Nanobody substitutions against ribosomal protein uS9

The target is uS9, a protein of the small ribosomal subunit, from Pirellulaceae. Its site is a mostly helical surface where hydrophobic side chains lie beside acidic ones, and the binder is a 118-residue nanobody (VHH).

Target sequence: MVAVKKDKINGDALGTGRRKSSVARVRVRAGSGKIVVNSKPMGEYFVNAQDQASIKQTLDAVGLNEQVDVLVRVSGGGMTGQSGAVRMGLARALVSYDESLHEPLRDGSYLTRDSRMKERKKPGLRGARRGVQFSKR

Starting nanobody: QVQLVESGGGLVQAGGSLRLSCAASGSTDRIFNMGWYRQAPGKERELVAAILIKSGNTYYADSVKGRFTISRDNAKNTVYLQMNSLKPEDTAVYYCAALAYGRRDAYWGQGTQVTVSS

Computed backbone of the complex, before any changes:
């Protein structure tokens, strides 16, 4: 069960994520899609495209890419650990932002530390393949 | 199993207004996000407005803030886009989209044409 936390003064939705020795404290508020990490734009802080995509995918999963601003304080570990902590913290902050997002974030495995990739024999995502084929038409 | 049907498009003079409707039918109980996208000729599809179904929280692209309003009829699984102060730059095909639990892909409507003449 993911605890819902909001800042008592300004109402920001809060979430904490951890990966290895990294800890991310994430704030979500209504906004225009800005993502700031340790006072820098996310693309300046996380230079690896995979780390950037991992964070953006969390917003994509619930359709909030340009509907919220995200502010992050993250520390400890290396950049990959930090981006994983941010991903989890962001998912938890999104549940605090709107509790109806809990199921889609859980279905996409954004709220757990465990990898779900071992549950399949074949790579690839079933839904994405159908979406791609539908879009081509 | 969700079907989305847009209506309300048409031709309108600059400065005018239109209201688009998107009715969702089928297995709608799992929809959590509905929104409007638009695509002008030669451009990529862009998000215009969205609403989270339970909370009512809304989002707008900067180009439409203050002019467009998204709303939802609580009883009918229908979202509306009120478009005021229309400009020729708003000319596009407008698509309704919905996200539902248990699916990665959005549901899309067929689109409705909005043309704003000068």

Residues are numbered sequentially along each chain, not by an antibody scheme. At the start, the nanobody's CDR loops meet the target along V62 to Q67 and Y97 to D107. All structures and binding outcomes here are predictions, with no measurements behind them. Each candidate makes one substitution in the working design, the best design so far, and is compared with it.

1. K54R changes a CDR2 lysine that rests against target S100. Predicted binding is about the same, and the lysine stays. Arginine keeps that contact and forms a salt bridge with target E103, while binder R30 gains one with target D107. Binder G102 loses its hydrogen bond to D107, which may offset these gains.

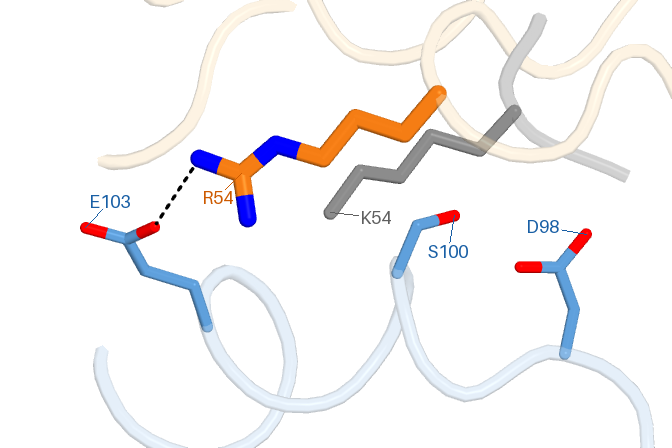
K54R near target D98, S100 and E103, with the old side chain gray, the new one orange and target residues blue. Dashes in these pictures mark polar contacts in a single prediction; the text goes by what most predictions agree on, which may be fewer bonds.

2. D105S removes the charge from a CDR3 aspartate that has no lasting contact with the target. The candidate comes out level in the prediction and is not kept. Serine makes no steady contact either, so the position probably contributes little.

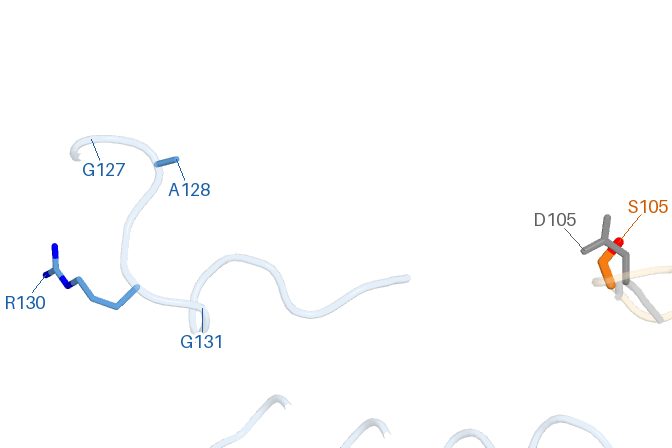
D105S with target G127, A128, R130 and G131.

3. G102F puts an aromatic ring on a CDR3 glycine whose backbone hydrogen-bonds to target D107. Computed binding hardly changes, and glycine remains. Phenylalanine lies against D107 instead, the pose shifts, and binder F32 loses contact with target L101. The exchange seems to bring no net benefit.

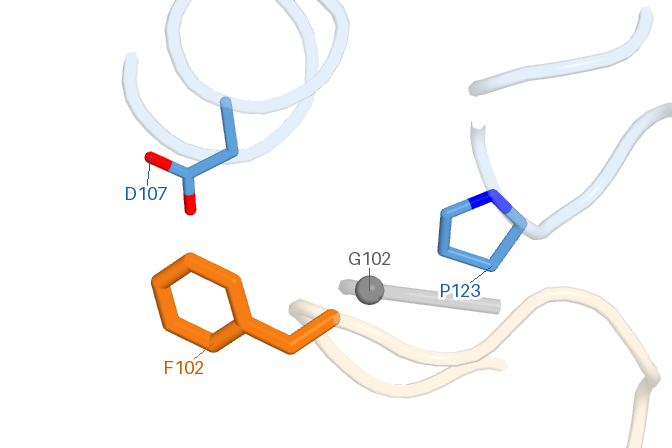
G102F with target D107 and P123.

4. R104S shortens a CDR3 arginine that only grazes target G108. The substitution is computed to be neutral and is not adopted. Serine finds no steady partner, and binder G102 loses its bond to target D107 as the pose shifts. Neither that bond nor the arginine appears essential in this design.

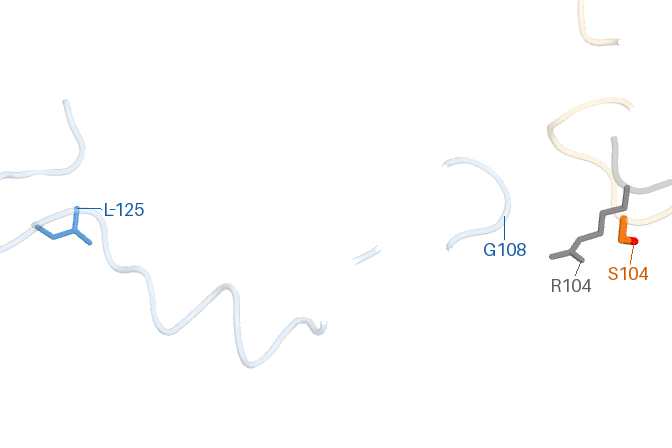
R104S with target G108 and L125.

5. S55G removes the side chain of a CDR2 serine that hydrogen-bonds to target D98. Predicted binding is much stronger, and this becomes the working design. The glycine backbone bonds to target D98 and S100. In the shifted pose, binder L99 leaves target V62, but binder F32 reaches target S100, and framework Y37 packs against target F134 and bonds to its backbone. Glycine's small size and backbone freedom probably let CDR2 settle closer to the target.

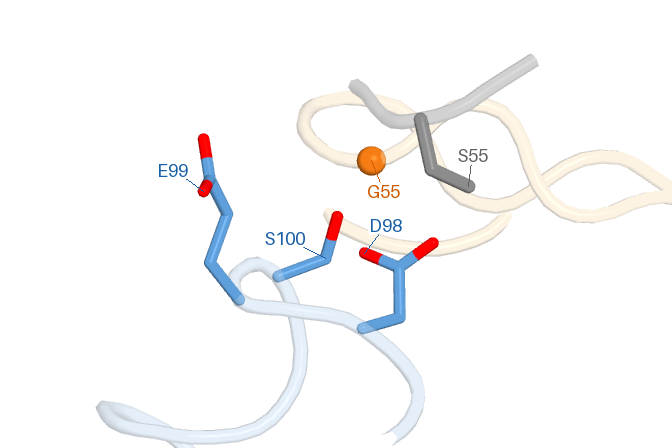
S55G with target D98, E99 and S100.

6. G102S gives a small polar side chain to the CDR3 glycine, which now only brushes target D107. It is predicted to impair binding greatly and is dropped. Serine bonds to D107 through backbone and side chain, but the pose shifts: binder F32 and I53 lose contacts with target S100, and binder L52 loses target Y97. The local gain apparently costs more elsewhere. Size alone is a doubtful explanation, since phenylalanine is tolerated in the starting design.

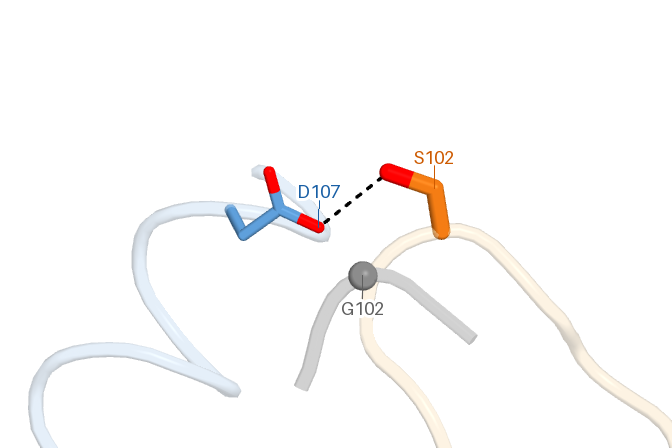
G102S with target D107.

7. N57S shortens a CDR2 asparagine that packs against and hydrogen-bonds to target Y97 and D98. The candidate comes out behind in the prediction, so asparagine stays. Serine engages target Q57 instead, and the shifted pose separates binder L52 from target L64 and Y97, and binder F32 from target S100. The asparagine's amide likely helps hold CDR2 in place.

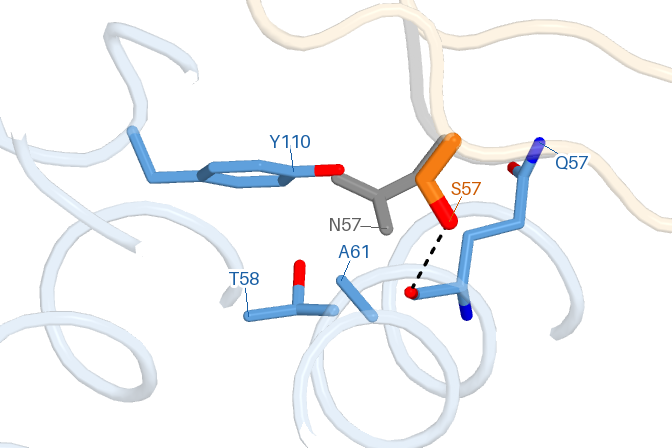
N57S with target Q57, T58, A61 and Y110, the old binder laid onto the new pose.

8. G55R places a long, positive side chain on the CDR2 glycine whose backbone bonds to target D98 and S100. It is computed to be strongly unfavorable, and glycine is retained. No reliable pose emerges, so the new contacts are unknown. Glycine's predicted advantage over both serine and arginine suggests that this turn accommodates side chains poorly, even a positive one near acidic residues.

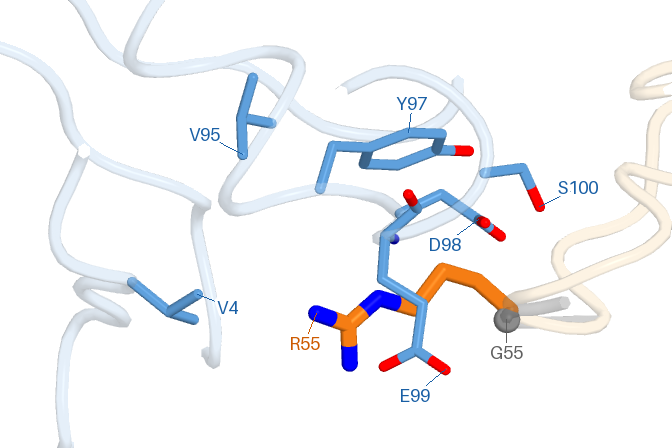
G55R laid onto the earlier design's pose, with target Y97, D98, E99 and S100.

9. L52P replaces a CDR2 leucine nestled among target L64, Y97, D98 and L101. Predicted binding is far weaker, and leucine stays. The variant cannot be placed with confidence. Proline has less reach and restricts the backbone, so it may both underfill this largely hydrophobic patch and distort the loop.

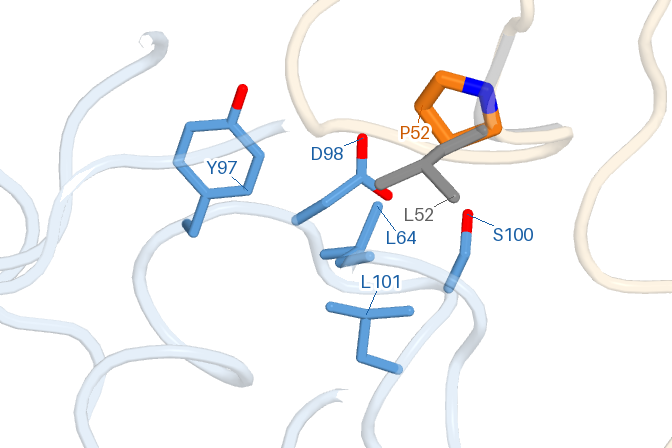
L52P laid onto the earlier design's pose, with target L64, Y97, D98 and L101.

10. N33E puts a longer, acidic residue in place of a CDR1 asparagine that bonds to the backbone of target V62. The candidate falls far behind in the prediction and is set aside. Its pose is uncertain. A plausible cause is that charged glutamate, unlike asparagine, has no side-chain donor for a backbone carbonyl.

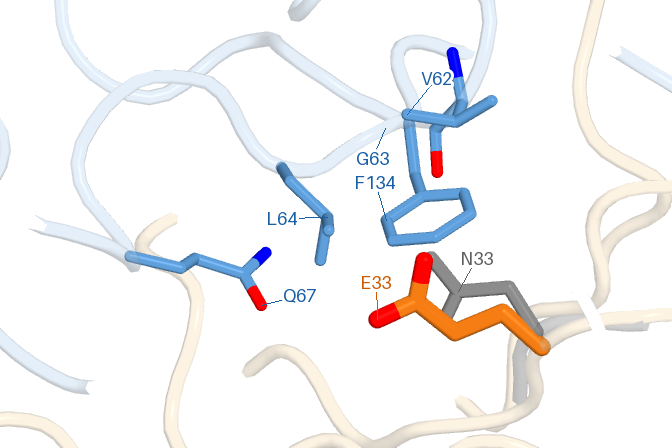
N33E laid onto the earlier design's pose, with target V62, G63, L64 and F134.

11. Y59Q exchanges a CDR2 tyrosine lying against target Q67 for glutamine. This is predicted to impair binding severely, and tyrosine remains. There is no dependable pose to show why, though a flexible amide may be a poor replacement for the ring's broad packing surface.

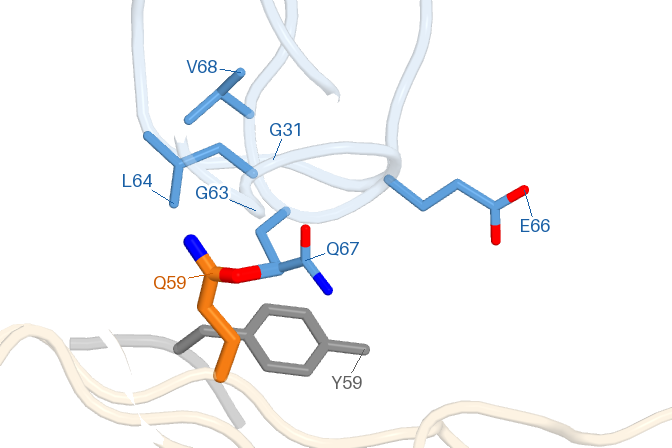
Y59Q with target G63, L64, E66 and Q67.

12. L52M swaps the branched CDR2 leucine, which touches target L64, Y97, D98 and L101, for unbranched methionine. Computed binding is much weaker, and the working design stands. Methionine touches the same residues, but the pose shifts. Binder N33 and Y37 lose their bonds to the target backbone and binder F32 leaves target S100, although binder L99 gains target G63. Leucine's shape, beyond its hydrophobicity, seems to help align the rest of the interface.

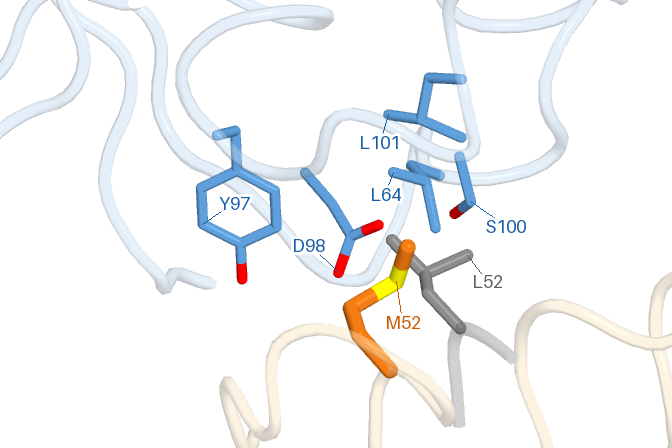
L52M with target L64, Y97, D98 and L101.

13. N57G strips the side chain from the CDR2 asparagine bonded to target Y97 and D98. The change is computed to be highly unfavorable and is not kept. The nanobody takes a different pose, with the glycine backbone bonding to target Q57 and Y110. As with serine, losing the amide appears to release CDR2 from its anchor.

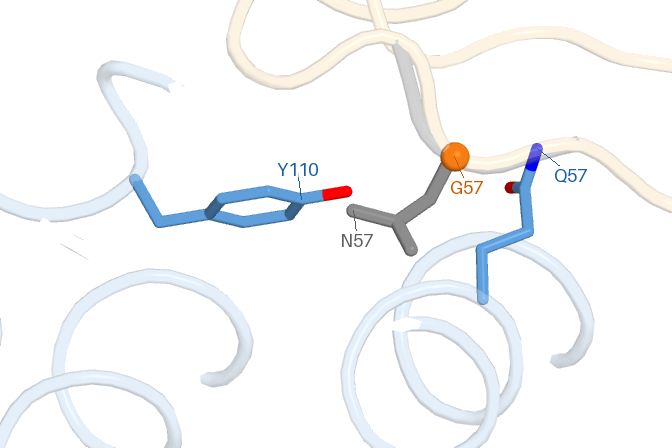
N57G with target Q57 and Y110, the old binder laid onto the new pose.

14. F32L trims a CDR1 phenylalanine that spans target V62, S100, L101 and P104. Predicted binding weakens sharply, so phenylalanine stays. Leucine reaches only V62 and P104. The pose shifts, binder N33 moves its bond from target V62 to G63, and binder Y37 loses target F134. New CDR3 contacts with target V62 and D107 apparently cannot make up for the ring's coverage.

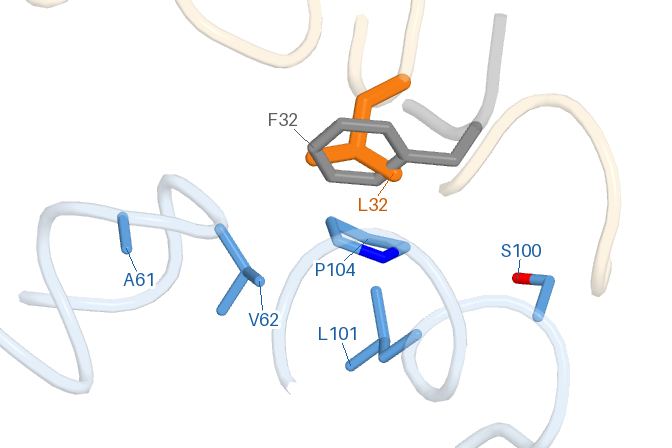
F32L with target V62, S100, L101 and P104.

15. Y101R introduces a positive charge at a CDR3 tyrosine that rests on target E103 and P104. It is predicted to improve binding and joins S55G in the working design. Arginine keeps both contacts and forms salt bridges with target E103 and D107. These probably outweigh its closeness to the like-charged target R106 and the loss, as the pose shifts, of a bridge between binder K54 and target E103.

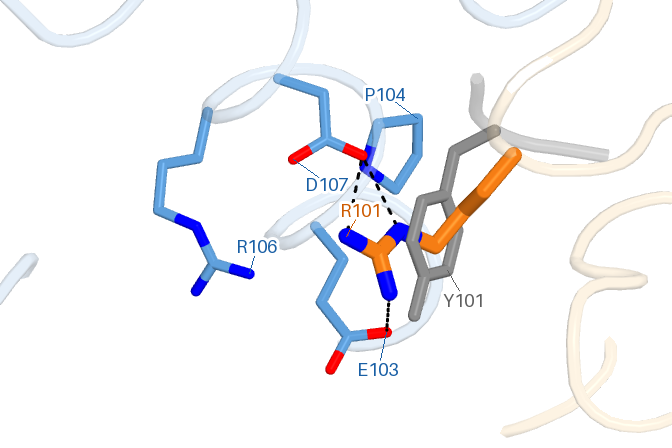
Y101R with target E103, P104, R106 and D107.

16. N57G, now alongside binder R101, removes the CDR2 amide that bonds to target Y97 and D98. The prediction puts this candidate far behind, and asparagine is retained. Glycine has no steady target contact. As the pose shifts, binder L52 loses target L64 and Y97 and binder F32 loses target S100, while binder L99 regains target V62. This again suggests that the asparagine supports the packing around it.

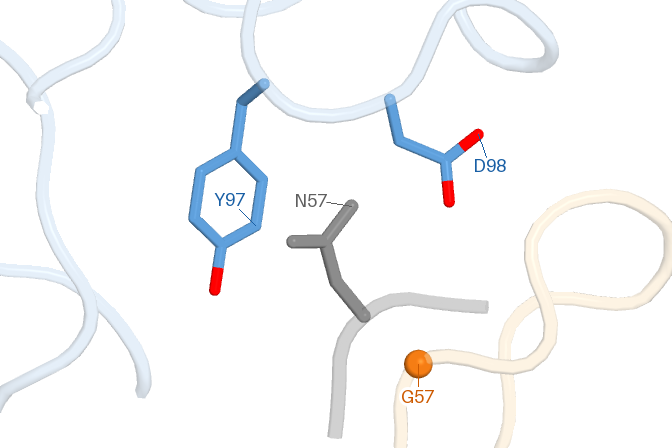
N57G with target Y97 and D98.

17. L52V shortens the CDR2 leucine that contacts target L64, Y97, D98 and L101. Binding is predicted to be much weaker, and leucine stays. No trustworthy pose is found. Valine branches nearer the backbone and may fall short of the patch, consistent with the preference for leucine's shape inferred from proline and methionine.

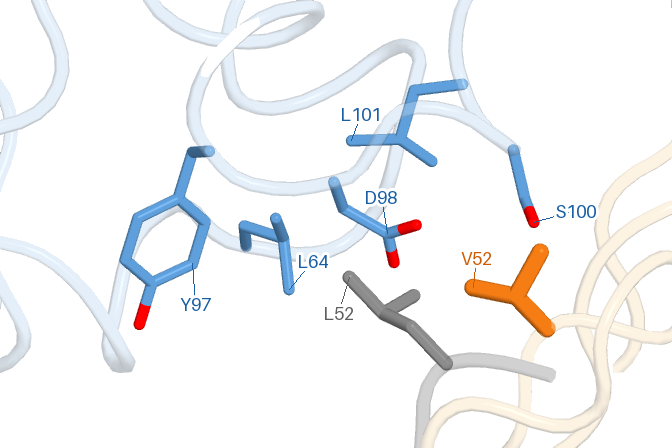
L52V laid onto the earlier design's pose, with target L64, Y97, D98 and L101.

The best design overall carries S55G and Y101R. Its predicted binding is much stronger than that of the starting nanobody, and its interface is modelled with confidence.

Final nanobody: QVQLVESGGGLVQAGGSLRLSCAASGSTDRIFNMGWYRQAPGKERELVAAILIKGGNTYYADSVKGRFTISRDNAKNTVYLQMNSLKPEDTAVYYCAALARGRRDAYWGQGTQVTVSS

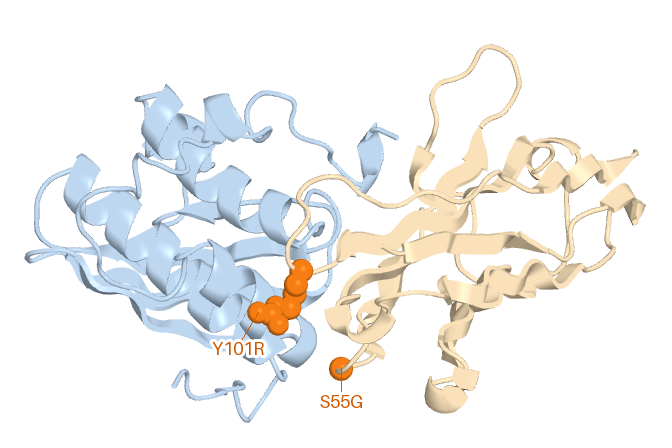
The final complex, with the target pale blue, the binder pale orange and the substitutions S55G and Y101R as orange spheres.

Against this target, the predictions favor a CDR2 that lies close along target Y97 to S100, with binder residues 53 to 57 hydrogen-bonding through their backbone. They favor glycine at binder position 55, asparagine at 57 for target Y97 and D98, leucine at 52 for the patch around target L64 and L101, and tyrosine at 59 against target Q67. In CDR1 they favor the broad ring of F32 and the neutral amide of N33. In CDR3, arginine at 101 suits the acidic target pair E103 and D107. Binder N33, Y37, A97, L99 and A106 also surround target F134, although no candidate isolates that contact's value.

The predictions argue against adding a side chain at binder position 55, shortening 32 or 57, reshaping 52, placing glutamate at 33 or glutamine at 59, and pairing serine at 102 with G55. Extra polar contacts look useful mainly when the packing of binder F32 and L52 survives.